Interviewer: What surface of the target does this binder cover?

Designer: The target is a FecR protein domain-containing protein from unclassified Acidobacteriota. The binder, an antibody Fv, covers a loop and short helix near the start of the target sequence, a glycine-rich loop, and nearby strands. All structures and binding changes here are computed, not measured.

Interviewer: These are the sequences, numbered sequentially along each chain.

Target: MTSIQPATVPSAAVLSTWQSHTWDNGISLTQVSALDRVFVRTRNSLYEIIVSSPASGDVLVRGGEFFPEFTSARVAGATLGGSFLKLRSIHVGFRLELSLGQSFVLTSPVERIDVATDVSVSG

Starting design: VH: EVQLQQSGPELVKPGASVKMSCKASGYTFTDAYMHWVKQKPGQGLEWIGFIYPSDGDTKYNEKFKGKATLTSDKSSSTAYMELSSLTSKDSAVYYCARQLYFDPIMRYWGQGTTLTVSS VL: DVLMTQTPLSLPVSLGDQASISCRSSQSLVTGDIYIGVEWYLQKPGQSPKLLIYKTSYRDSGVPDRFSGSGSGTDFTLKISRVEAEDLGVYYCFQSLQDKGTFGGGTKLEIK

The two are predicted to dock like this:
């Protein structure tokens, strides 16, 4: 009998599970180009992210109840809500942490990530 | 809301064992880690270890291996710590503290259990 | 084995003073692309510890903005911009690198 398991994520409190986790269902912001658009579907919302600076993780983000208009933020990374953060990345099964200077937004779990080459910006 | 109710004070003789409890309510017990922390009178906090009730996995501070045993009972939402071969050095307040996987470590703490080992 | 060295051990203040508490880890709290950071707890006499700061600089819900955390690498600081009577007690930093937690030795904030 094959049981169906939930999507495997590391333990929020066990660093070794983060080090051994296969980080292949997501993106690092260093792997996208400036002005690329990243669409992040979470359990509760859709976020549209324009990458301003891939190296620093600076973005403009719109979506959900937190961002009715494009807002400057930084992608801090992927987290399960504990002390650990996979830096500058967005991963399915994790929550997206966005820094707003002295505050932050933590999304519901990410379900889908789409990266689009934005032809509307080609001017 | 989230509550961690620890068992009452214990007075025990050297060489005995004691098992103390931490009953959880207000959250899904199997979704969180339970940490245990020791504090000797007038001294600082010392991390003992944690248990993850979902699968029974544990991690211990090396100082407490062989001294502390962490277990849990999913059906009663209760975590347990057993301390063996008690000496006066084990006299302390012992806290349980919950870490939920989307919360920072040890956001919610029990009230503490005072253990006195009479020498 | 990560040691957390906390200074000072005792910090006498007058109400309204700024207070600064230092915590140093024996190892960097970043490994690979994984960030850990530190947490800060306050324990008042006769009470359980209460979380103040996590991930080095994020205040827990309900923590006044006079508390701020900062740091990187191995050096971390908790600051209180204007000490109030409710802030007195013992402060602890904490880390969980290598899946094993370690508290600093504590700093007692008290009226001089």
């Amino acid at each position: 009998m094959t049981s169906i398991q939930p999507a495997t994520v590391p333990s929020a409190a066990v660093l070794s599970t983060w080090q051994s986790h296969t980080w292949d269902n997501g993106i690092s912001l260093t792997q996208v180009s400036a002005l690329d658009r990243v669409f992040v579907r979470t359990r509760n919302s859709l976020y549209e992210i324009i990458v301003s600076s891939p190296a620093s993780g600076d973005v403009l983000v719109r979506g959900g109840e937190f961002f009715p208009e494009f807002t400057s933020a930084r992608v801090a990374g992927a987290t399960l809500g504990g002390s650990f953060l996979k830096l500058r990345s967005i991963h399915v099964g994790f929550r997206l942490e966005l820094s707003l200077g002295q505050s932050f937004v933590l999304t519901s779990p990410v379900e889908r990530i789409d990266v689009a080459t934005d032809v509307s910006v080609s001017g | 809301e989230v509550q961690l109710q620890q068992s009452g004070p214990e007075l025990v003789k050297p060489g005995a064992s004691v098992k103390m409890s931490c009953k959880a309510s207000g959250y899904t017990f199997t979704d969180a880690y339970m940490h245990w922390v020791k504090q000797k009178p007038g001294q600082g906090l010392e991390w003992i270890g944690f248990i993850y009730p979902s699968d029974g996995d544990t991690k211990y501070n090396e100082k407490f291996k062989g001294k502390a045993t962490l277990t849990s009972d999913k059906s009663s939402s209760t975590a347990y710590m057993e301390l063996s071969s008690l000496t006066s050095k084990d006299s302390a307040v012992y806290y349980c503290a919950r870490q939920l996987y989307f919360d920072p470590i040890m956001r919610y703490w029990g009230q503490g259990t005072t253990l006195t080992v009479s020498s | 084995d990560v040691l957390m060295t906390q200074t000072p051990l005792s910090l006498p203040v007058s109400l309204g003073d700024q207070a600064s508490i230092s915590c140093r880890s024996s190892q960097s709290l970043v490994t690979g692309d994984i960030y850990i950071g530190v947490e800060w707890y306050l324990q008042k006499p006769g009470q359980s510890p209460k979380l103040l700061i996590y991930k080095t600089s994020y205040r827990d819900s309900g923590v006044p903005d006079r508390f701020s955390g900062s740091g990187s690498g191995t050096d971390f600081t908790l600051k209180i911009s204007r000490v109030e009577a409710e802030d007195l007690g013992v402060y602890y930093c904490f880390q969980s690198l290598q899946d094993k937690g370690t508290f600093g030795g504590g700093t007692k904030l008290e009226i001089k």

The first trial is light-chain I34V/S96E. What happens?

Designer: Ile34 rests against target Leu15, Trp18 and Lys86, while Ser96 only grazes target Phe84. The pair scores far below the starting design, which remains the current lead. The variant cannot be placed reliably, so its contacts are unknown. A smaller hydrophobic side chain or a charge near Phe84 could be responsible.

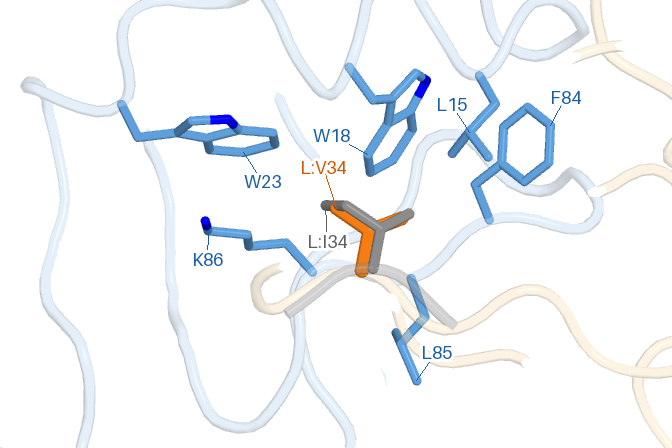
Light-chain I34V, with the old side chain gray, the new one orange, and target Leu15, Trp18, Trp23, Phe84, Leu85 and Lys86 blue. These views use one predicted model apiece and draw its polar contacts as dashes; a bond that most other predictions lack is treated as absent in the text.

Interviewer: What about light-chain Y58I?

Designer: Tyr58 lies against target Glu97 and Phe104 and hydrogen-bonds to the glutamate. The substitution is predicted to diminish binding. Isoleucine keeps the Phe104 contact but has no hydroxyl to offer Glu97, which probably explains the loss.

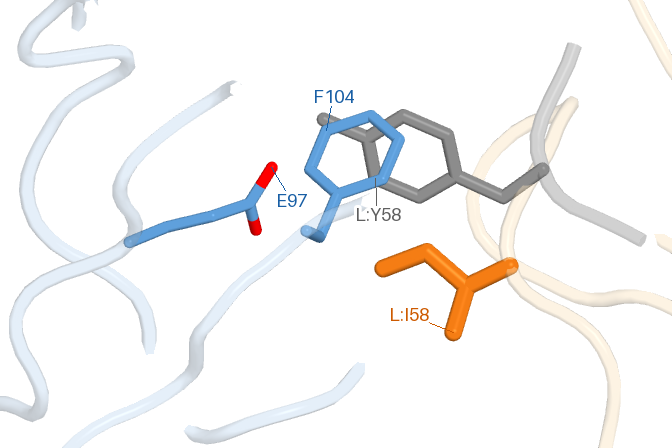
Light-chain Y58I beside target Glu97 and Phe104.

Interviewer: And light-chain L97N?

Designer: Leu97 contacts target Leu15. Predicted affinity increases, and this becomes the current lead. Asparagine hardly reaches Leu15, and hydrogen bonds disappear between heavy-chain Tyr33 and target Ser11 and between light-chain Thr31 and target Gln19. The contacts do not explain the gain.

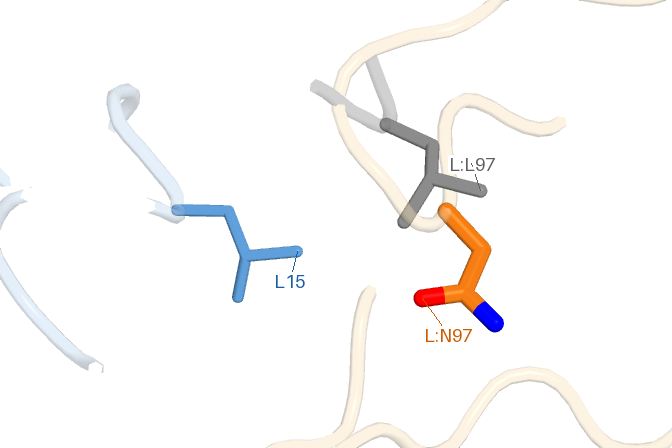
Light-chain L97N beside target Leu15.

Interviewer: How does light-chain D99S fare?

Designer: Asp99 touches target Leu15 and hydrogen-bonds to its backbone. The result is a predicted loss. Serine merely brushes target Ala13 and Val14, and heavy-chain Tyr101 loses contact with target Ser11. Leu15 begins a helix, where exposed backbone amides suit a carboxylate, so a shorter, neutral side chain is probably a poorer partner.

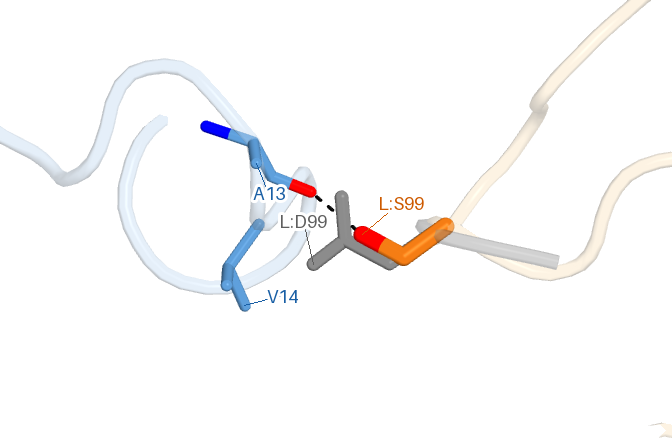
Light-chain D99S near target Ala13 and Val14, with the old binder laid onto the new pose.

Interviewer: What does light-chain Y35D do?

Designer: Tyr35 forms a backbone-to-backbone hydrogen bond with target Leu85 and leans on both that residue and target Leu87. Predicted affinity is essentially unchanged, so the current lead keeps tyrosine. Aspartate retains the backbone bond and the Leu87 contact, suggesting that the ring is dispensable.

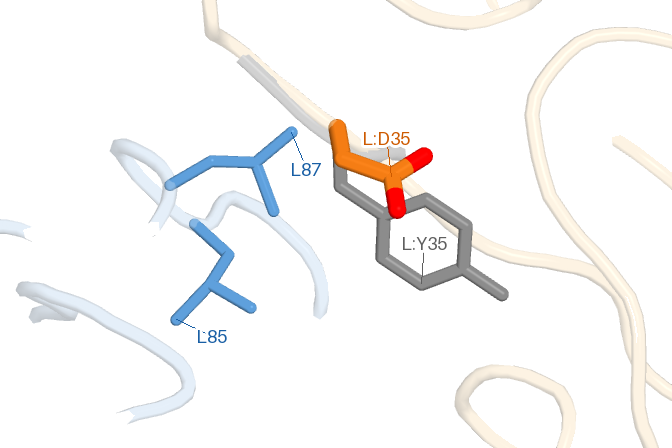
Light-chain Y35D beside target Leu85 and Leu87.

Interviewer: What comes of heavy-chain P104G?

Designer: Pro104, in the third heavy-chain binding loop, scarcely meets target Ser83. Glycine is predicted to boost binding and joins light-chain L97N in the current lead. It only skims target Ala13, Ser83 and Phe84, but its neighbors gain backbone hydrogen bonds: heavy-chain Tyr101 with target Ala13, and heavy-chain Asp103 with target Ser83. Heavy-chain Tyr33 also picks up target Ala12. Removing proline's ring probably frees the loop to settle against the target backbone.

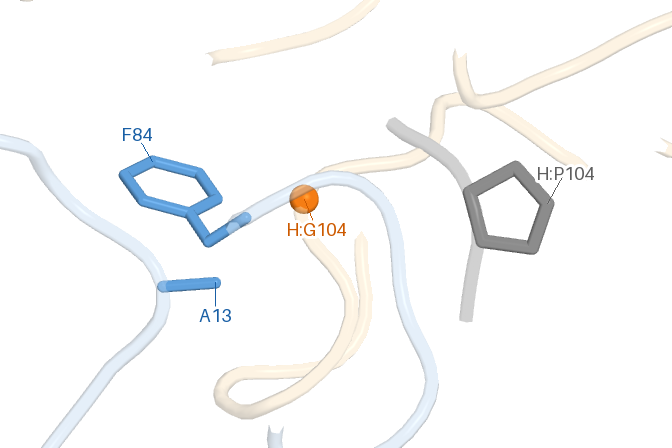
Heavy-chain P104G near target Ala13 and Phe84, with the old binder laid onto the new pose.

Interviewer: And heavy-chain Y33R?

Designer: Tyr33 covers target Ala12 and Val14. Arginine brings a large predicted loss, and no dependable binding arrangement emerges. A long, charged side chain is plausibly a poor replacement for a flat ring over these small nonpolar residues.

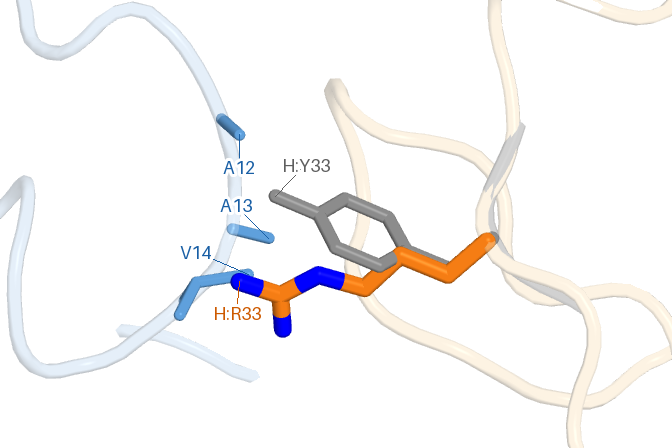
Heavy-chain Y33R near target Ala12, Ala13 and Val14, with the variant laid onto the earlier design's pose.

Interviewer: What happens when heavy-chain G104E is combined with light-chain I34L?

Designer: Gly104 lightly touches target Ala13, Ser83 and Phe84, while Ile34 sits against target Leu15, Trp18 and Gln19. The combination is computed to be strongly unfavorable. Glutamate contacts target Ala12, Gly82 and Phe84 and bonds to the backbone of Ser83 and Phe84, but heavy-chain Gln99 loses its hydrogen bond to target Ala13. Leucine trades target Leu15 for Lys86. Crowding at heavy-chain 104 or the missing Leu15 contact could be to blame, and this trial cannot separate them.

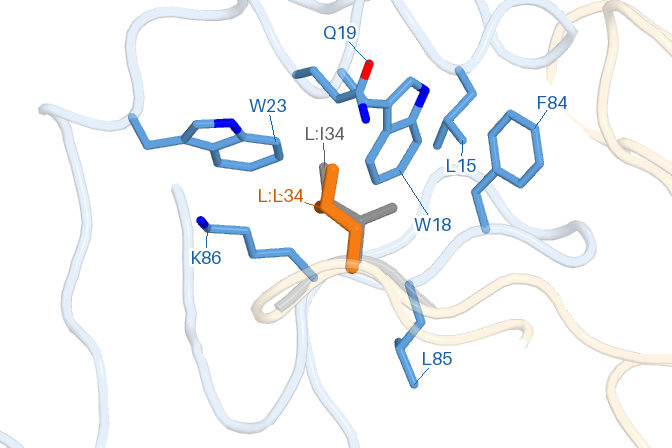
Light-chain I34L among target Leu15, Trp18, Gln19, Trp23, Phe84, Leu85 and Lys86.

Interviewer: How about heavy-chain Y33N?

Designer: Tyr33 still rests on target Ala12 and Val14. Predicted affinity decreases, though less than with arginine. Asparagine makes only glancing contact with target Ala13 and Val14, and nearby contacts rearrange. Both replacements suggest that this stretch prefers a broad aromatic surface to a strongly polar side chain.

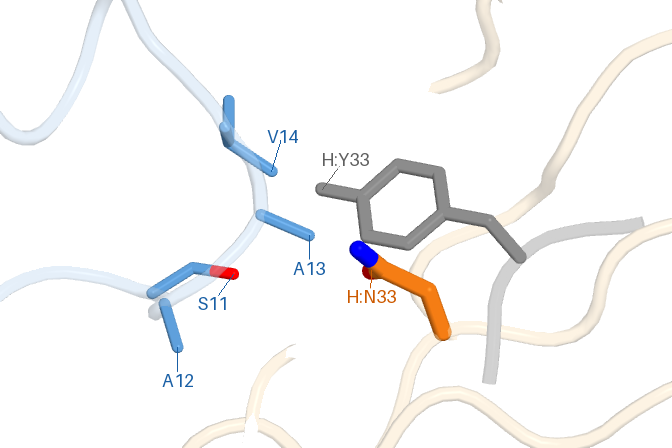
Heavy-chain Y33N beside target Ser11, Ala12, Ala13 and Val14.

Interviewer: And heavy-chain G104I?

Designer: Gly104 has just its faint contacts with target Ala13, Ser83 and Phe84. The variant scores far below the current lead. Isoleucine presses on Ala13 and Phe84, the binder shifts, and heavy-chain Tyr33 and Tyr101 lose target Ala12. Taken with proline and glutamate, this suggests that the position needs smallness and flexibility more than added contact.

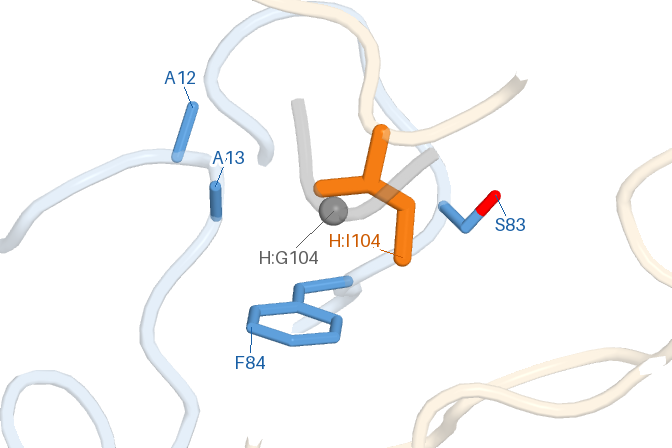
Heavy-chain G104I among target Ala12, Ala13, Ser83 and Phe84.

Interviewer: What does light-chain D33S change?

Designer: Asp33 touches target Lys86 and pairs with target Leu87 through a backbone hydrogen bond. The variant scores about level with the current lead and is not carried forward. Serine preserves both interactions, so the negative charge seems to add little in this design.

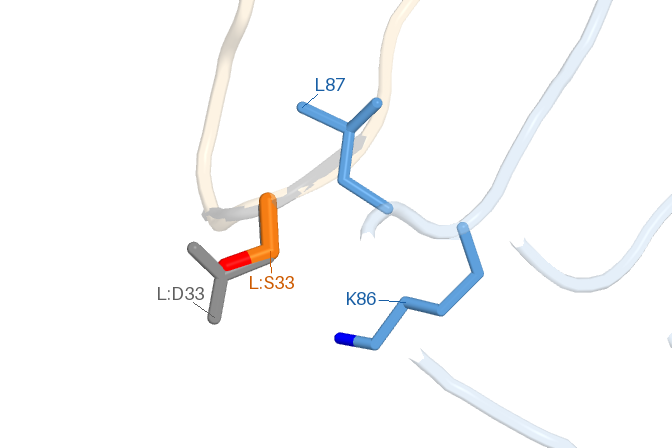
Light-chain D33S beside target Lys86 and Leu87.

Interviewer: What about light-chain Y35F?

Designer: Tyr35 contacts target Leu85 and Leu87, with its backbone bonded to Leu85. The substitution is computed to be neutral, and tyrosine stays. Phenylalanine keeps all those interactions. As with aspartate, the backbone bond survives, and it is probably what matters here.

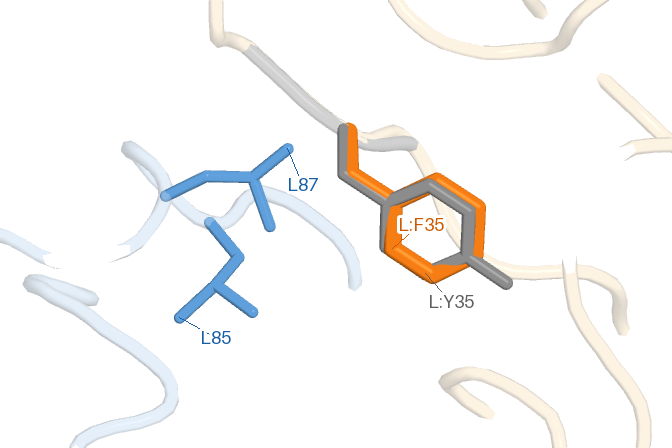
Light-chain Y35F beside target Leu85 and Leu87.

Interviewer: How does heavy-chain D103N fare?

Designer: The backbone of Asp103 hydrogen-bonds to that of target Ser83. Predicted affinity decreases sharply. Asparagine loses that bond and only grazes target Gly81, Gly82 and Ser83. Heavy-chain Ile105 also leaves target Gly82, and light-chain Gly32 loses its bond to target Lys86. The carboxylate may help hold the loop in shape, which would make a backbone bond depend indirectly on a side chain.

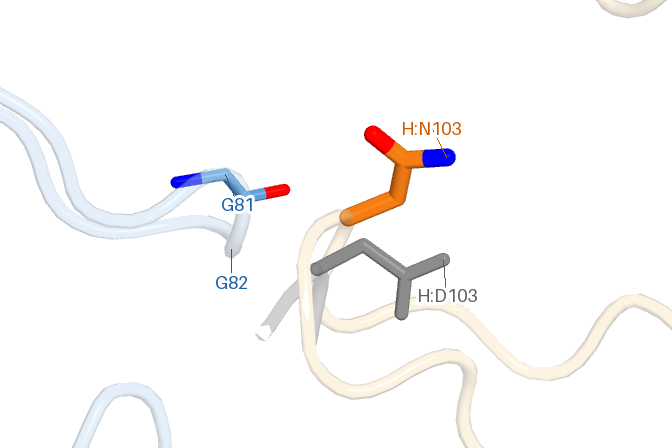
Heavy-chain D103N near target Gly81 and Gly82, with the old binder laid onto the new pose.

Interviewer: What happens with heavy-chain I105L plus light-chain I36V?

Designer: Ile105 lies on target Gly82, and Ile36 against target Leu15 and Phe84. Together the substitutions give a predicted gain, and both enter the current lead. Each new residue keeps the same partners. Heavy-chain Tyr33 regains its hydrogen bond to target Ser11 and moves from target Ala12 to Ala13, while heavy-chain Gln99 exchanges its bond to Ala13 for close packing. Subtle changes of shape may improve the fit, but neither substitution can be credited alone.

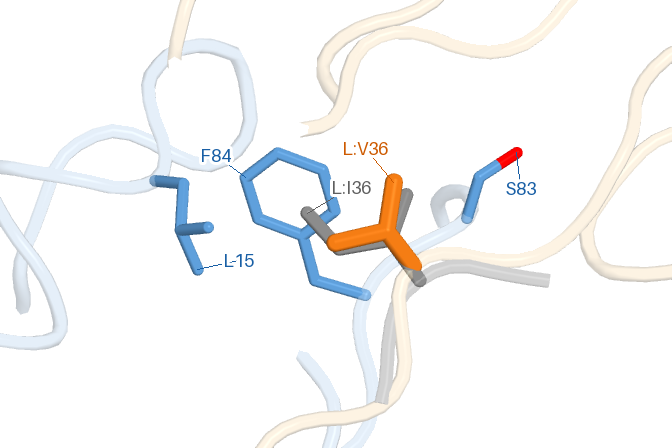
Light-chain I36V beside target Leu15, Ser83 and Phe84.

Interviewer: And light-chain G37S?

Designer: Gly37 shares a backbone hydrogen bond with target Ser83. Serine is computed to be unfavorable, although it keeps that bond and adds another to the Ser83 backbone. The contacts alone do not account for this. A side chain may introduce strain where the chains approach so closely.

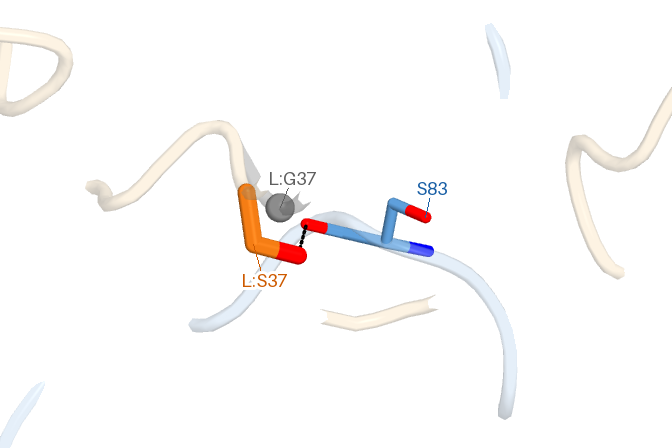
Light-chain G37S beside target Ser83.

Interviewer: Which design comes out best overall?

Designer: The one carrying heavy-chain P104G/I105L and light-chain I36V/L97N. It scores far above the start, and its interface is predicted with confidence.

Final design: VH: EVQLQQSGPELVKPGASVKMSCKASGYTFTDAYMHWVKQKPGQGLEWIGFIYPSDGDTKYNEKFKGKATLTSDKSSSTAYMELSSLTSKDSAVYYCARQLYFDGLMRYWGQGTTLTVSS VL: DVLMTQTPLSLPVSLGDQASISCRSSQSLVTGDIYVGVEWYLQKPGQSPKLLIYKTSYRDSGVPDRFSGSGSGTDFTLKISRVEAEDLGVYYCFQSNQDKGTFGGGTKLEIK

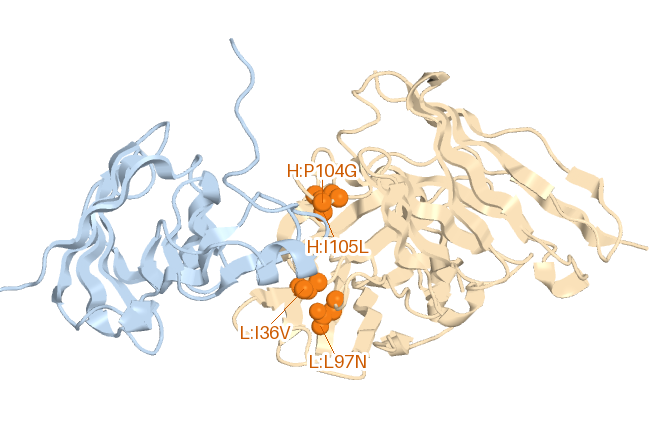
The whole final complex, with the target pale blue, the binder pale orange, and side chains that differ from the start as orange spheres.

Interviewer: So what does this target want from a binder?

Designer: The predictions favor backbone pairing supported by well-fitted hydrophobic side chains. Light-chain residues 33, 35 and 37 pair with target Leu87, Leu85 and Ser83. The first two tolerate the replacements tried, while 37 prefers glycine to serine. Light-chain Ile34 and Val36 cover the patch formed by target Leu15, Trp18 and Phe84, though neither position is tested alone.

Around that patch, the predictions favor tyrosine at heavy-chain 33 over target Ser11 to Val14, tyrosine at light-chain 58 for target Glu97 and Phe104, and aspartate at light-chain 99 at the start of the target helix. The third heavy-chain loop does best with Asp103 and Gly104, probably for its shape. Light-chain 97 prefers asparagine to leucine for reasons that remain unclear.

They argue against bulk or rigidity at heavy-chain 104, removing the charge at heavy-chain 103 or light-chain 99, and giving up either of those tyrosines. Extra contacts or hydrogen bonds alone do not ensure a predicted gain.